Researcher: The target is an NADPH-dependent FMN reductase-like domain-containing protein from Micromonosporaceae.

Target sequence: MSRIVVVSGNPRPGSRTSVLAIAVGEALGEKTGGFPPTVIEVGELGAGLLTPGDEATAAAVTALREAEVLVVATPTYKGSYTGVLKVLLDQLPAQALAGKTAVPVVTAGVPPQAAAAEALLRQLLTELGADVADGLPVVESDLPETKAIADRYAEAYSNRTAS

Starting nanobody, numbered sequentially: EVQLVESGGGTVQPGGSLRLSCEVSGTLTGRVTLGWDRQAPGKQRELVATITSDGITDYADSVKGRFAISRDKDKNTVYLEMNNLKPEDTAVYYCDVTIRLPGITLRYDSWGQGTQVTVSS

The predicted pose of the binder on its target:
């Protein structure tokens, strides 16, 4: 299993939030050997999220539990992370993210909205036991620069962890 | 859990041939693609060849016509036949597994060991 798991909490697959999340995961992976991350598009799990025994949902939960680093991404809906992201994460047992690093990635229309939703996502990941890294709140108008944003984040992340 | 073990690397002269093997252990469900990547010194890891569960193959342009990927359906083993080897084929070769399910793309490799291929006189 990849060391890095990317979770895109957008209800629509292939969203700009998903593109950013994957770029961040790939940039972090390049610092540790270049192997591509496992990717979860939560919106594509769909009704499977609520279906006992759903194979894809079970695989997603296993990937979350086995990851070393999680990129957890969401657009801002109603000032917060999306409901579909919460449905996936609600399937984890208490402290399931203990010993893991979580990178909160949030997109929003304006900076205060991104910051507020990032704070709520940070609180959720902390409750699950993760070491929560510096968040990446991104304004939607900056998303044409996704590659550069991801690369700068990964460089800064690598510098903080290189001791 | 899925585990991967590569073998068959070695040193050959230009124009030589090698056959790489990768044994895949674990349960594979979903849409499975097996593949080979390589990483030369100082270069990024690059895709070499893939094969889907229904036998569809794809190759990097640099190896088309020289390399052939195949799988043993009964043994969960993937092979890379490498012919007419060139010095630029010198690299560590890794096998990998991609499993696609609705909403998730799982990625597995051998966790960094690989098998060394060296093409030199």
């Amino acid at each position: 299993m990849s060391r890095i798991v990317v979770v895109s909490g957008n209800p629509r697959p292939g969203s700009r939030t998903s593109v950013l999340a994957i770029a961040v995961g790939e940039a972090l992976g390049e610092k540790t050997g270049g192997f591509p991350p496992t990717v979860i598009e939560v919106g594509e799990l769909g009704a499977g999220l609520l279906t006992p025994g759903d194979e894809a949902t079970a695989a997603a939960v296993t990937a979350l539990r086995e990851a070393e680093v999680l990129v957890v991404a969401t657009p801002t809906y109603k000032g917060s992370y999306t409901g579909v992201l919460k449905v996936l994460l609600d399937q984890l047992p208490a402290q399931a993210l203990a010993g893991k690093t979580a990178v909160p990635v949030v997109t929003a229309g304006v900076p205060p909205q991104a910051a507020a939703a990032e704070a709520l996502l940070r609180q959720l990941l902390t409750e699950l036991g993760a070491d929560v890294a510096d968040g990446l709140p991104v304004v939607e108008s900056d998303l044409p620069e996704t590659k550069a944003i991801a690369d700068r984040y990964a460089e800064a992340y690598s510098n903080r962890t290189a001791s | 859990e899925v585990q991967l073990v590569e073998s068959g690397g070695g040193t050959v002269q230009p124009g030589g041939s090698l056959r790489l093997s990768c044994e895949v252990s674990g349960t594979l469900t979903g849409r499975v693609t097996l593949g080979w990547d390589r990483q030369a010194p100082g270069k990024q890891r690059e895709l070499v060849a893939t094969i889907t569960s229904d036998g569809i193959t794809d190759y990097a342009d640099s190896v088309k016509g020289r390399f052939a990927i195949s799988r043993d359906k009964d043994k969960n083993t993937v092979y890379l036949e490498m012919n007419n080897l060139k010095p630029e084929d010198t690299a560590v070769y890794y096998c990998d597994v991609t499993i696609r399910l609705p909403g998730i793309t799982l990625r597995y490799d051998s966790w960094g060991q690989g098998t060394q291929v060296t093409v030199s006189s």

Modeller: All structures, and all gains or losses in binding, are computed rather than measured.

Researcher: The first mutant is Gly103Asn + Tyr108Ile, in the binder's CDR3. Gly103 makes a backbone hydrogen bond with target Glu41, and Tyr108 rests on target Met1.

Modeller: Predicted affinity decreases sharply against the starting design, which remains the running best. No reliable pose emerges. A side chain at 103 may disturb the backbone pairing, but either mutation could be responsible.

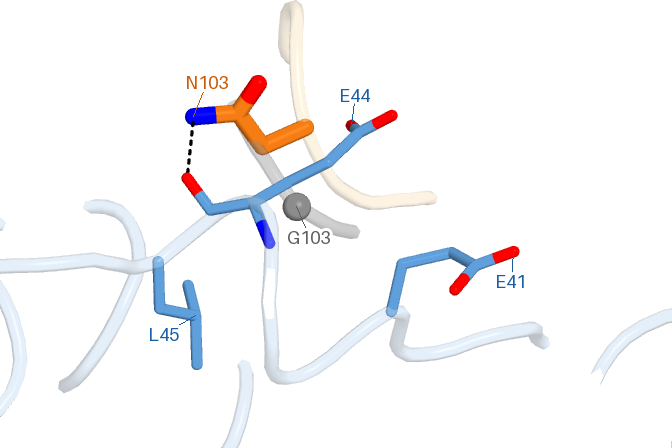
Gly103Asn near Glu41, Glu44 and Leu45, with the old side chain gray, the new one orange and target residues blue. Dashes in these pictures mark polar contacts in a single prediction; only those that persist from model to model count as bonds in the text.

Researcher: What about Pro102Phe + Asp109Gly? In CDR3, Pro102 grazes target Glu44, Leu45 and Ala56, while Asp109 lies against target Phe35.

Modeller: This is a much poorer predicted binder, with no dependable placement. Exchanging a rigid proline and introducing a flexible glycine might loosen the loop.

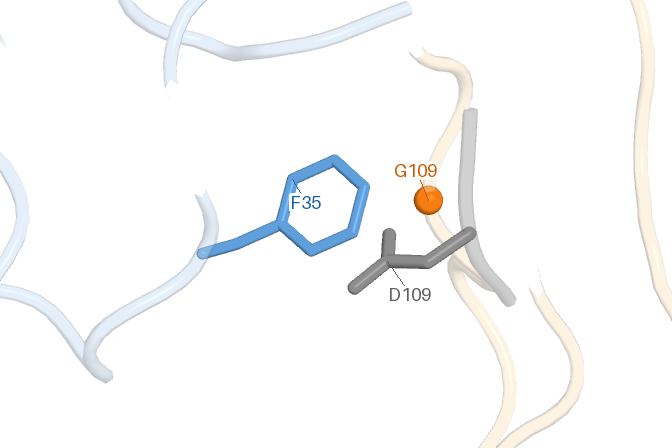
Asp109Gly beside target Phe35, overlaid on the earlier pose.

Researcher: Gly103Asn + Leu106Gln alters the glycine paired with target Glu41 and a CDR3 leucine touching target Met1.

Modeller: It is expected to hurt considerably, and the binding mode is unresolved. Asn103 is again a suspect, though glutamine also makes a hydrophobic contact site polar.

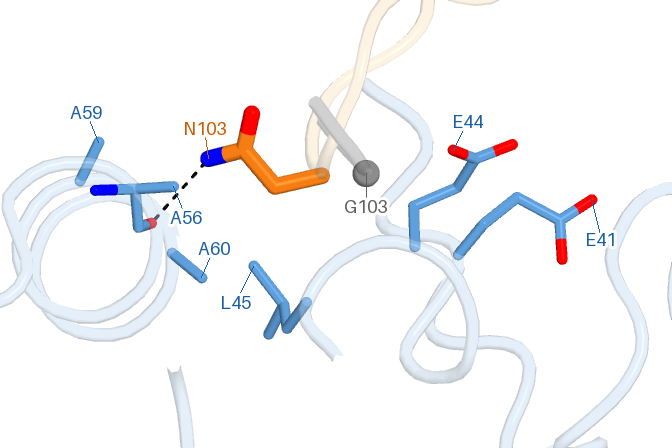
Gly103Asn with target Glu41, Glu44, Leu45 and Ala56.

Researcher: And Gly30His + Arg107Gln? Gly30, in CDR1, has no stable contact. Arg107, in CDR3, lies along target Phe35, Pro36 and Pro37, and its backbone bonds to Ser2 and Thr38.

Modeller: Predicted affinity decreases. His30 touches and hydrogen-bonds to target Glu55, and Gly103 gains a bond to target Glu44, but Gln107 holds no lasting contact. Binder Thr29, Asp96 and Thr105 also lose links to target Glu55, Phe35 and Val39, respectively. Arginine's long side chain plausibly anchors this stretch.

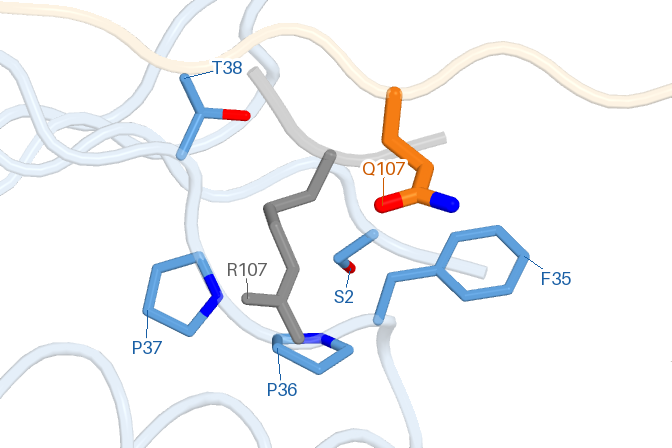
Arg107Gln with target Ser2 and Phe35 through Thr38.

Researcher: Next is Asp96Glu + Ile104Met, both in CDR3. Asp96 touches target Phe35, and Ile104 nestles among target Thr38, Ile40, Ala56, Ala59 and Ala60.

Modeller: The pair is expected to reduce affinity. Glu96 keeps Phe35, while Met104 keeps the patch except for Thr38. Binder Arg45 gains target Gly34, and binder Leu101 loses target Glu55. Flexible methionine may suit the patch less than a compact, branched residue.

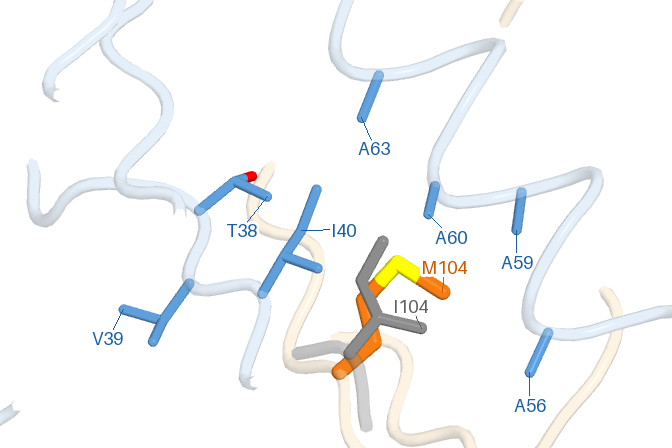
Ile104Met among target Thr38, Ile40, Ala56, Ala59 and Ala60.

Researcher: How does Thr105Ser + Tyr108His fare? Thr105, in CDR3, pairs its backbone with target Val39, and Tyr108 contacts target Met1.

Modeller: Predicted affinity falls steeply, and no trustworthy complex forms. Serine lacks threonine's beta branch, which may help keep the backbone extended for pairing, though His108 could also matter.

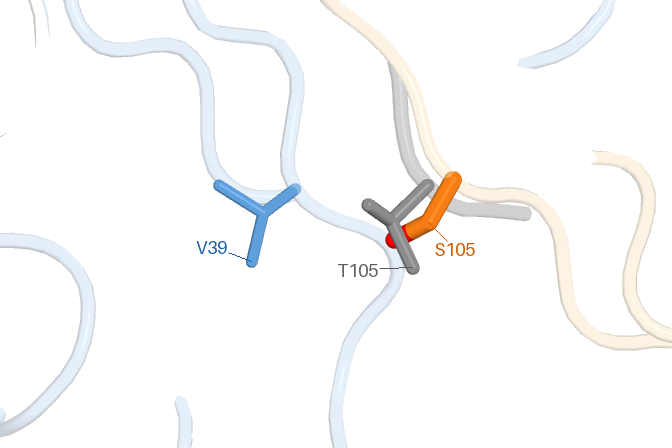
Thr105Ser beside target Val39.

Researcher: Consider Leu101Phe + Ile104Arg. Leu101, in CDR3, leans on target Glu55 and Ala56, and Ile104 covers the patch around target Ile40.

Modeller: That is a far poorer predicted binder, lacking a credible pose. A long, charged arginine probably suits the largely nonpolar patch badly, and phenylalanine adds bulk nearby.

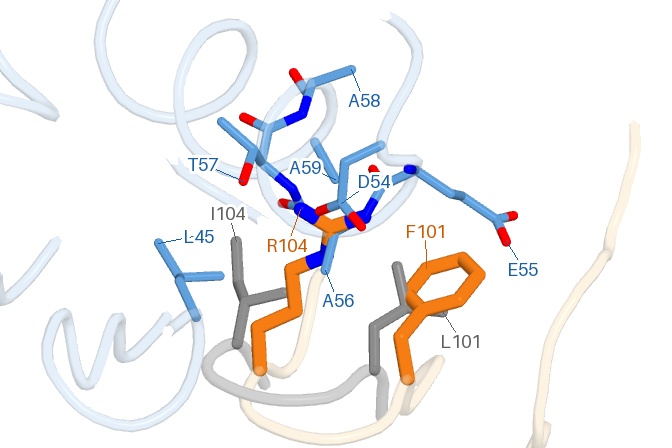
Ile104Arg and Leu101Phe near target Leu45 and Asp54 through Ala59, overlaid on the earlier pose.

Researcher: Gly103Asn + Leu106Ser again changes the binder residues that meet target Glu41 and Met1.

Modeller: It is expected to reduce affinity greatly, leaving the placement uncertain. Asn103 is common to several large losses, which implicates it without isolating it.

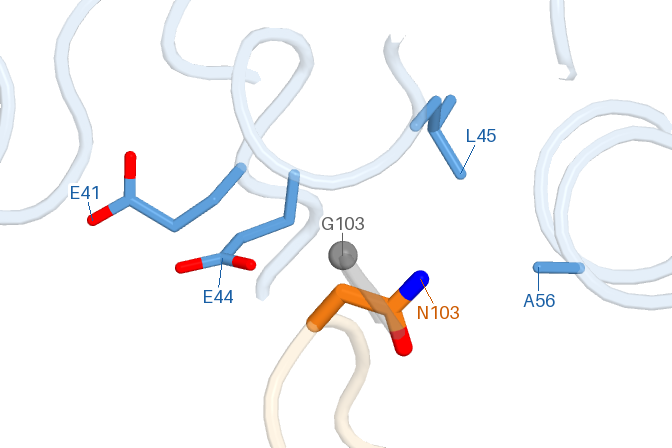
Gly103Asn near target Glu41, Glu44, Leu45 and Ala56.

Researcher: What happens with Thr29Asp + Leu106Gly? Thr29, in CDR1, hydrogen-bonds to target Glu55, and Leu106 touches target Met1.

Modeller: Predicted affinity drops heavily, with no settled pose. Aspartate could repel Glu55, while glycine removes the leucine's packing and may slacken the loop.

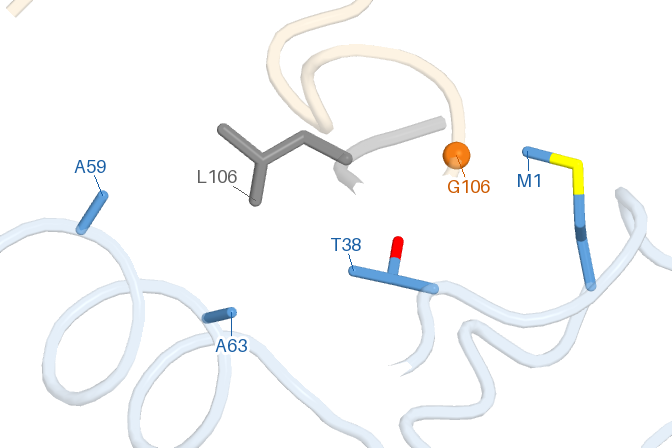
Leu106Gly with target Met1, Thr38, Ala59 and Ala63.

Researcher: Arg107Gly + Tyr108Asn replaces the arginine along target Phe35 to Pro37 and the tyrosine on target Met1.

Modeller: Together they are expected to hurt badly. The complex is unresolved, perhaps because glycine offers nothing to cover that ring-rich surface.

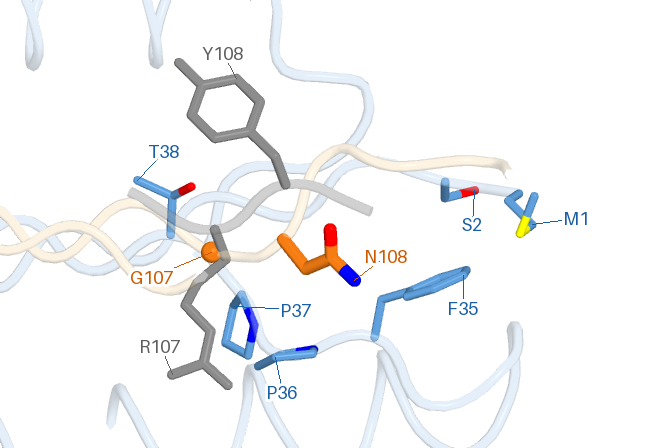
Arg107Gly and Tyr108Asn with target Met1, Ser2 and Phe35 through Thr38.

Researcher: And Gly103Pro + Ile104Leu, at the backbone bond to target Glu41 and the patch around target Ile40?

Modeller: This mutant is a much poorer predicted binder and has no convincing pose. Proline restricts the backbone and lacks an amide hydrogen, while leucine moves the side-chain branch outward. Either might spoil the fit.

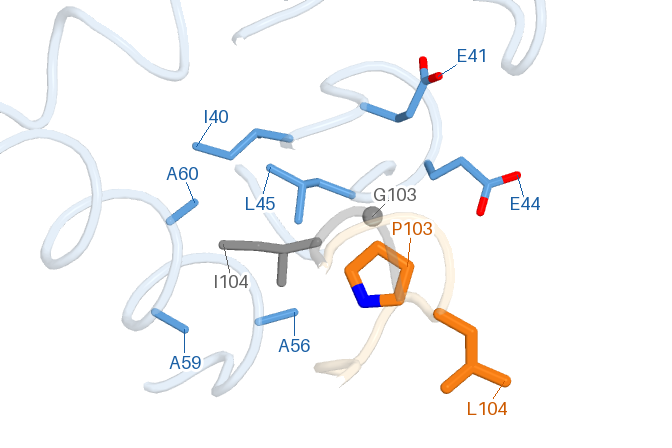
Ile104Leu and Gly103Pro near target Ile40, Glu41, Ala56 and Ala60, overlaid on the earlier pose.

Researcher: Take Thr105Ile + Tyr108Arg. Thr105 pairs with the backbone of target Val39, and Tyr108 sits on target Met1.

Modeller: Predicted affinity increases, so both mutations enter the running best. Ile105 retains the Val39 pairing. Arg108 trades Met1 for a salt bridge with target Glu66, despite lying near the like-charged target Arg3. Binder Thr29 now packs against target Glu55, and binder Arg107 bonds to the backbone of target Pro37. The salt bridge and preserved beta branch may both contribute.

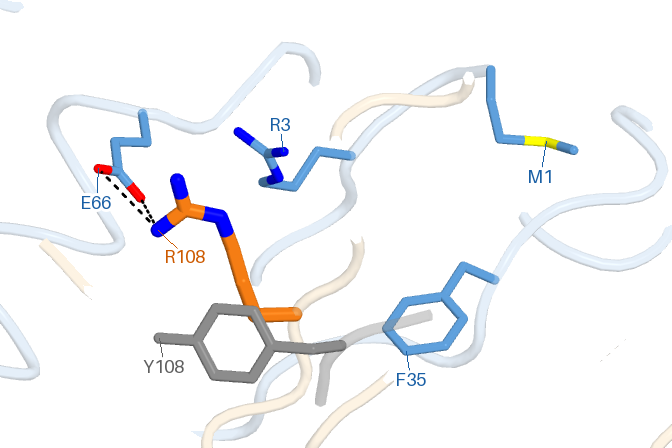
Tyr108Arg with target Met1, Arg3, Phe35 and Glu66.

Researcher: On that design, what about Gly103Arg + Arg107Glu? Gly103 bonds to target Glu41, and Arg107 contacts target Phe35 through Thr38.

Modeller: Predicted affinity decreases greatly, without a reliable pose. Arginine may crowd position 103, and shorter, acidic glutamate probably cannot reproduce the contacts at 107.

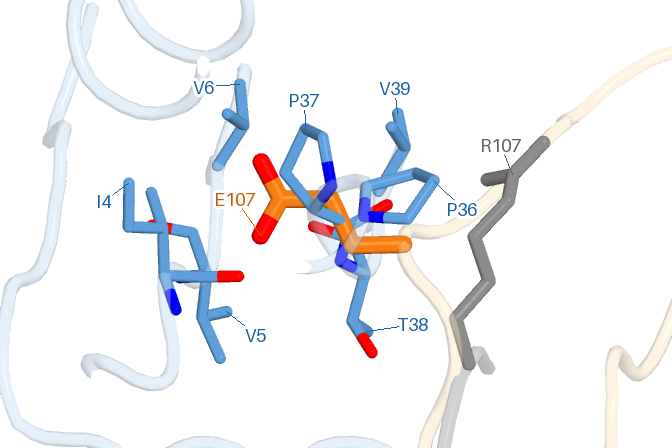
Arg107Glu near target Pro36 through Val39, overlaid on the earlier pose.

Researcher: Gly103Thr + Leu106Asp changes the partner of target Glu41 and a leucine that now only brushes target Thr38 and Ala59.

Modeller: It is expected to hurt severely, and the binder finds no clear position. Leucine's slight contact explains little, but threonine may be unable to adopt glycine's backbone shape.

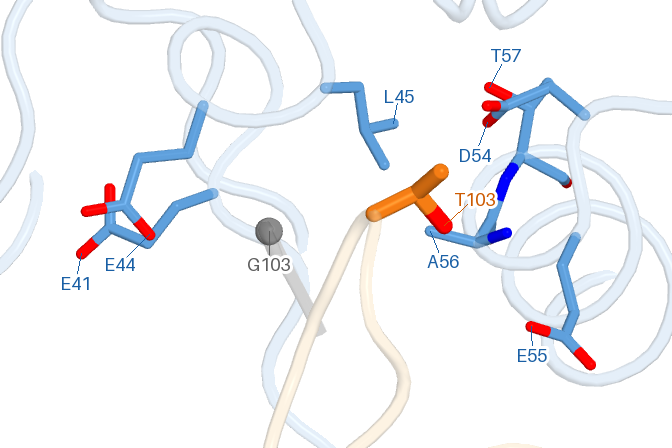
Gly103Thr near target Glu41, Glu44, Leu45 and Ala56, overlaid on the earlier pose.

Researcher: How about Gly103His + Asp109Ile? Gly103 pairs with target Glu41, while Asp109 now just skims target Arg3 and Phe35.

Modeller: The result is a far poorer predicted binder with an undetermined pose. Histidine's ring may not fit at 103, although Asp109 could also support the loop.

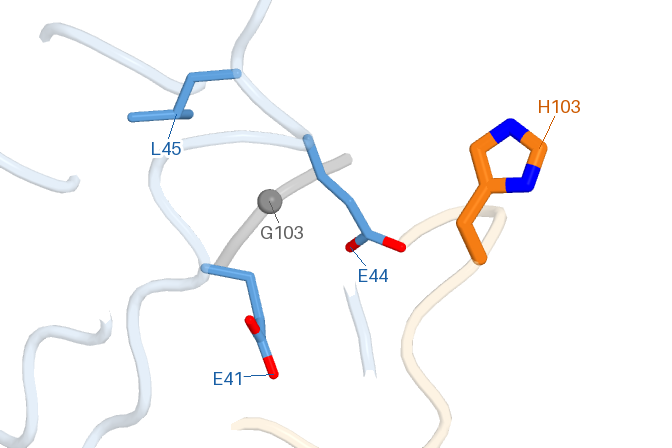
Gly103His near target Glu41, Glu44 and Leu45, overlaid on the earlier pose.

Researcher: Then Gly103Asp + Leu106Ile, at the bond to target Glu41 and the light contact with target Thr38 and Ala59?

Modeller: These are expected to reduce affinity sharply, again without a dependable complex. The leucine swap is conservative, so suspicion falls on Asp103, which adds both a side chain and negative charge near target Glu41 and Glu44.

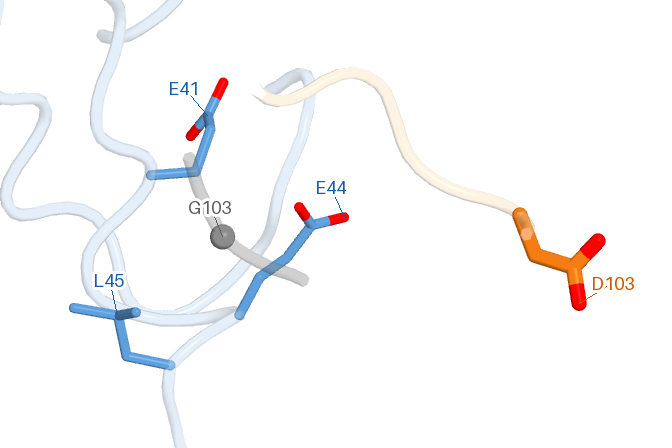
Gly103Asp near target Glu41, Glu44 and Leu45, overlaid on the earlier pose.

Researcher: What of Ile105Phe + Arg107Lys? Ile105 pairs with target Val39, and Arg107 lies across target Phe35 to Pro37, bonding to Pro37 and Thr38.

Modeller: Predicted affinity decreases steeply, and no pose is well supported. Phenylalanine lacks the beta branch, and lysine keeps the charge but loses arginine's flat, hydrogen-bonding tip. Either loss could matter.

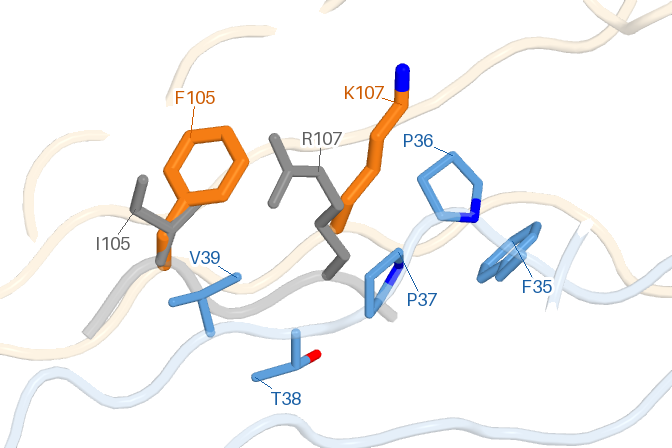
Arg107Lys and Ile105Phe with target Phe35 through Val39.

Researcher: And Pro102Arg + Ile104Val? Pro102 lightly touches target Glu44, Leu45 and Ala56, while Ile104 packs against target Thr38, Ile40, Ala56, Ala59 and Ala60.

Modeller: This is expected to enhance affinity, and it becomes the running best. Arg102 forms a salt bridge with target Asp54, hydrogen-bonds to the backbones of Glu44 and Leu45, and rests on Glu44 and Ala56. Val104 only grazes target Val39, Ile40, Leu45, Ala56 and Ala60. Arginine's fit to this acidic area probably outweighs the lighter packing, though the mutations are not separated.

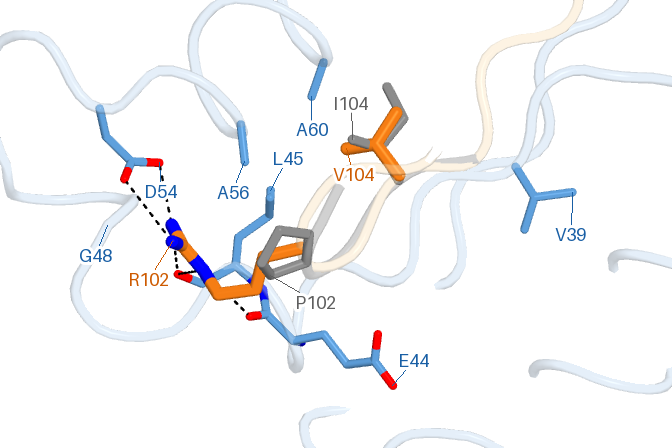
Ile104Val and Pro102Arg with target Val39, Glu44, Leu45, Asp54, Ala56 and Ala60.

Researcher: Which design is best overall?

Modeller: The one carrying Pro102Arg + Ile104Val + Thr105Ile + Tyr108Arg. It is a far better predicted binder than the start, with moderate confidence in its interface.

Its sequence is: EVQLVESGGGTVQPGGSLRLSCEVSGTLTGRVTLGWDRQAPGKQRELVATITSDGITDYADSVKGRFAISRDKDKNTVYLEMNNLKPEDTAVYYCDVTIRLRGVILRRDSWGQGTQVTVSS

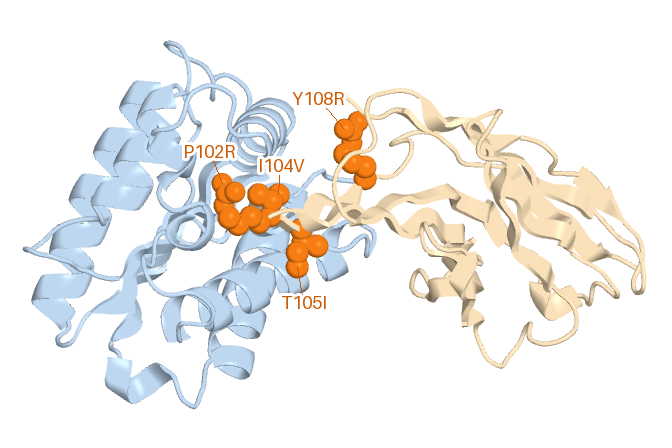
The whole final complex, with the target pale blue, the binder pale orange and changed side chains as orange spheres.

Researcher: What does this target want from a binder?

Modeller: The predictions favor a CDR3 that pairs its backbone with the target strand, through glycine at binder position 103 opposite Glu41 and a beta-branched residue at 105 opposite Val39. They favor a compact, beta-branched hydrophobe at 104 and arginine at 107 along target Phe35 to Pro37. Arginines at 102 and 108 reach target Asp54 and Glu66. Binder Arg45, Asp96 and Asp109 also contact target Phe35, while Thr29 and Leu101 meet target Glu55 and Ala56.

They disfavor replacing Gly103 or Arg107, or putting a long or charged side chain at 104, and every mutant that alters Leu106 or Asp109 also fares worse. Because all mutations come in pairs, these preferences for individual positions remain inferences.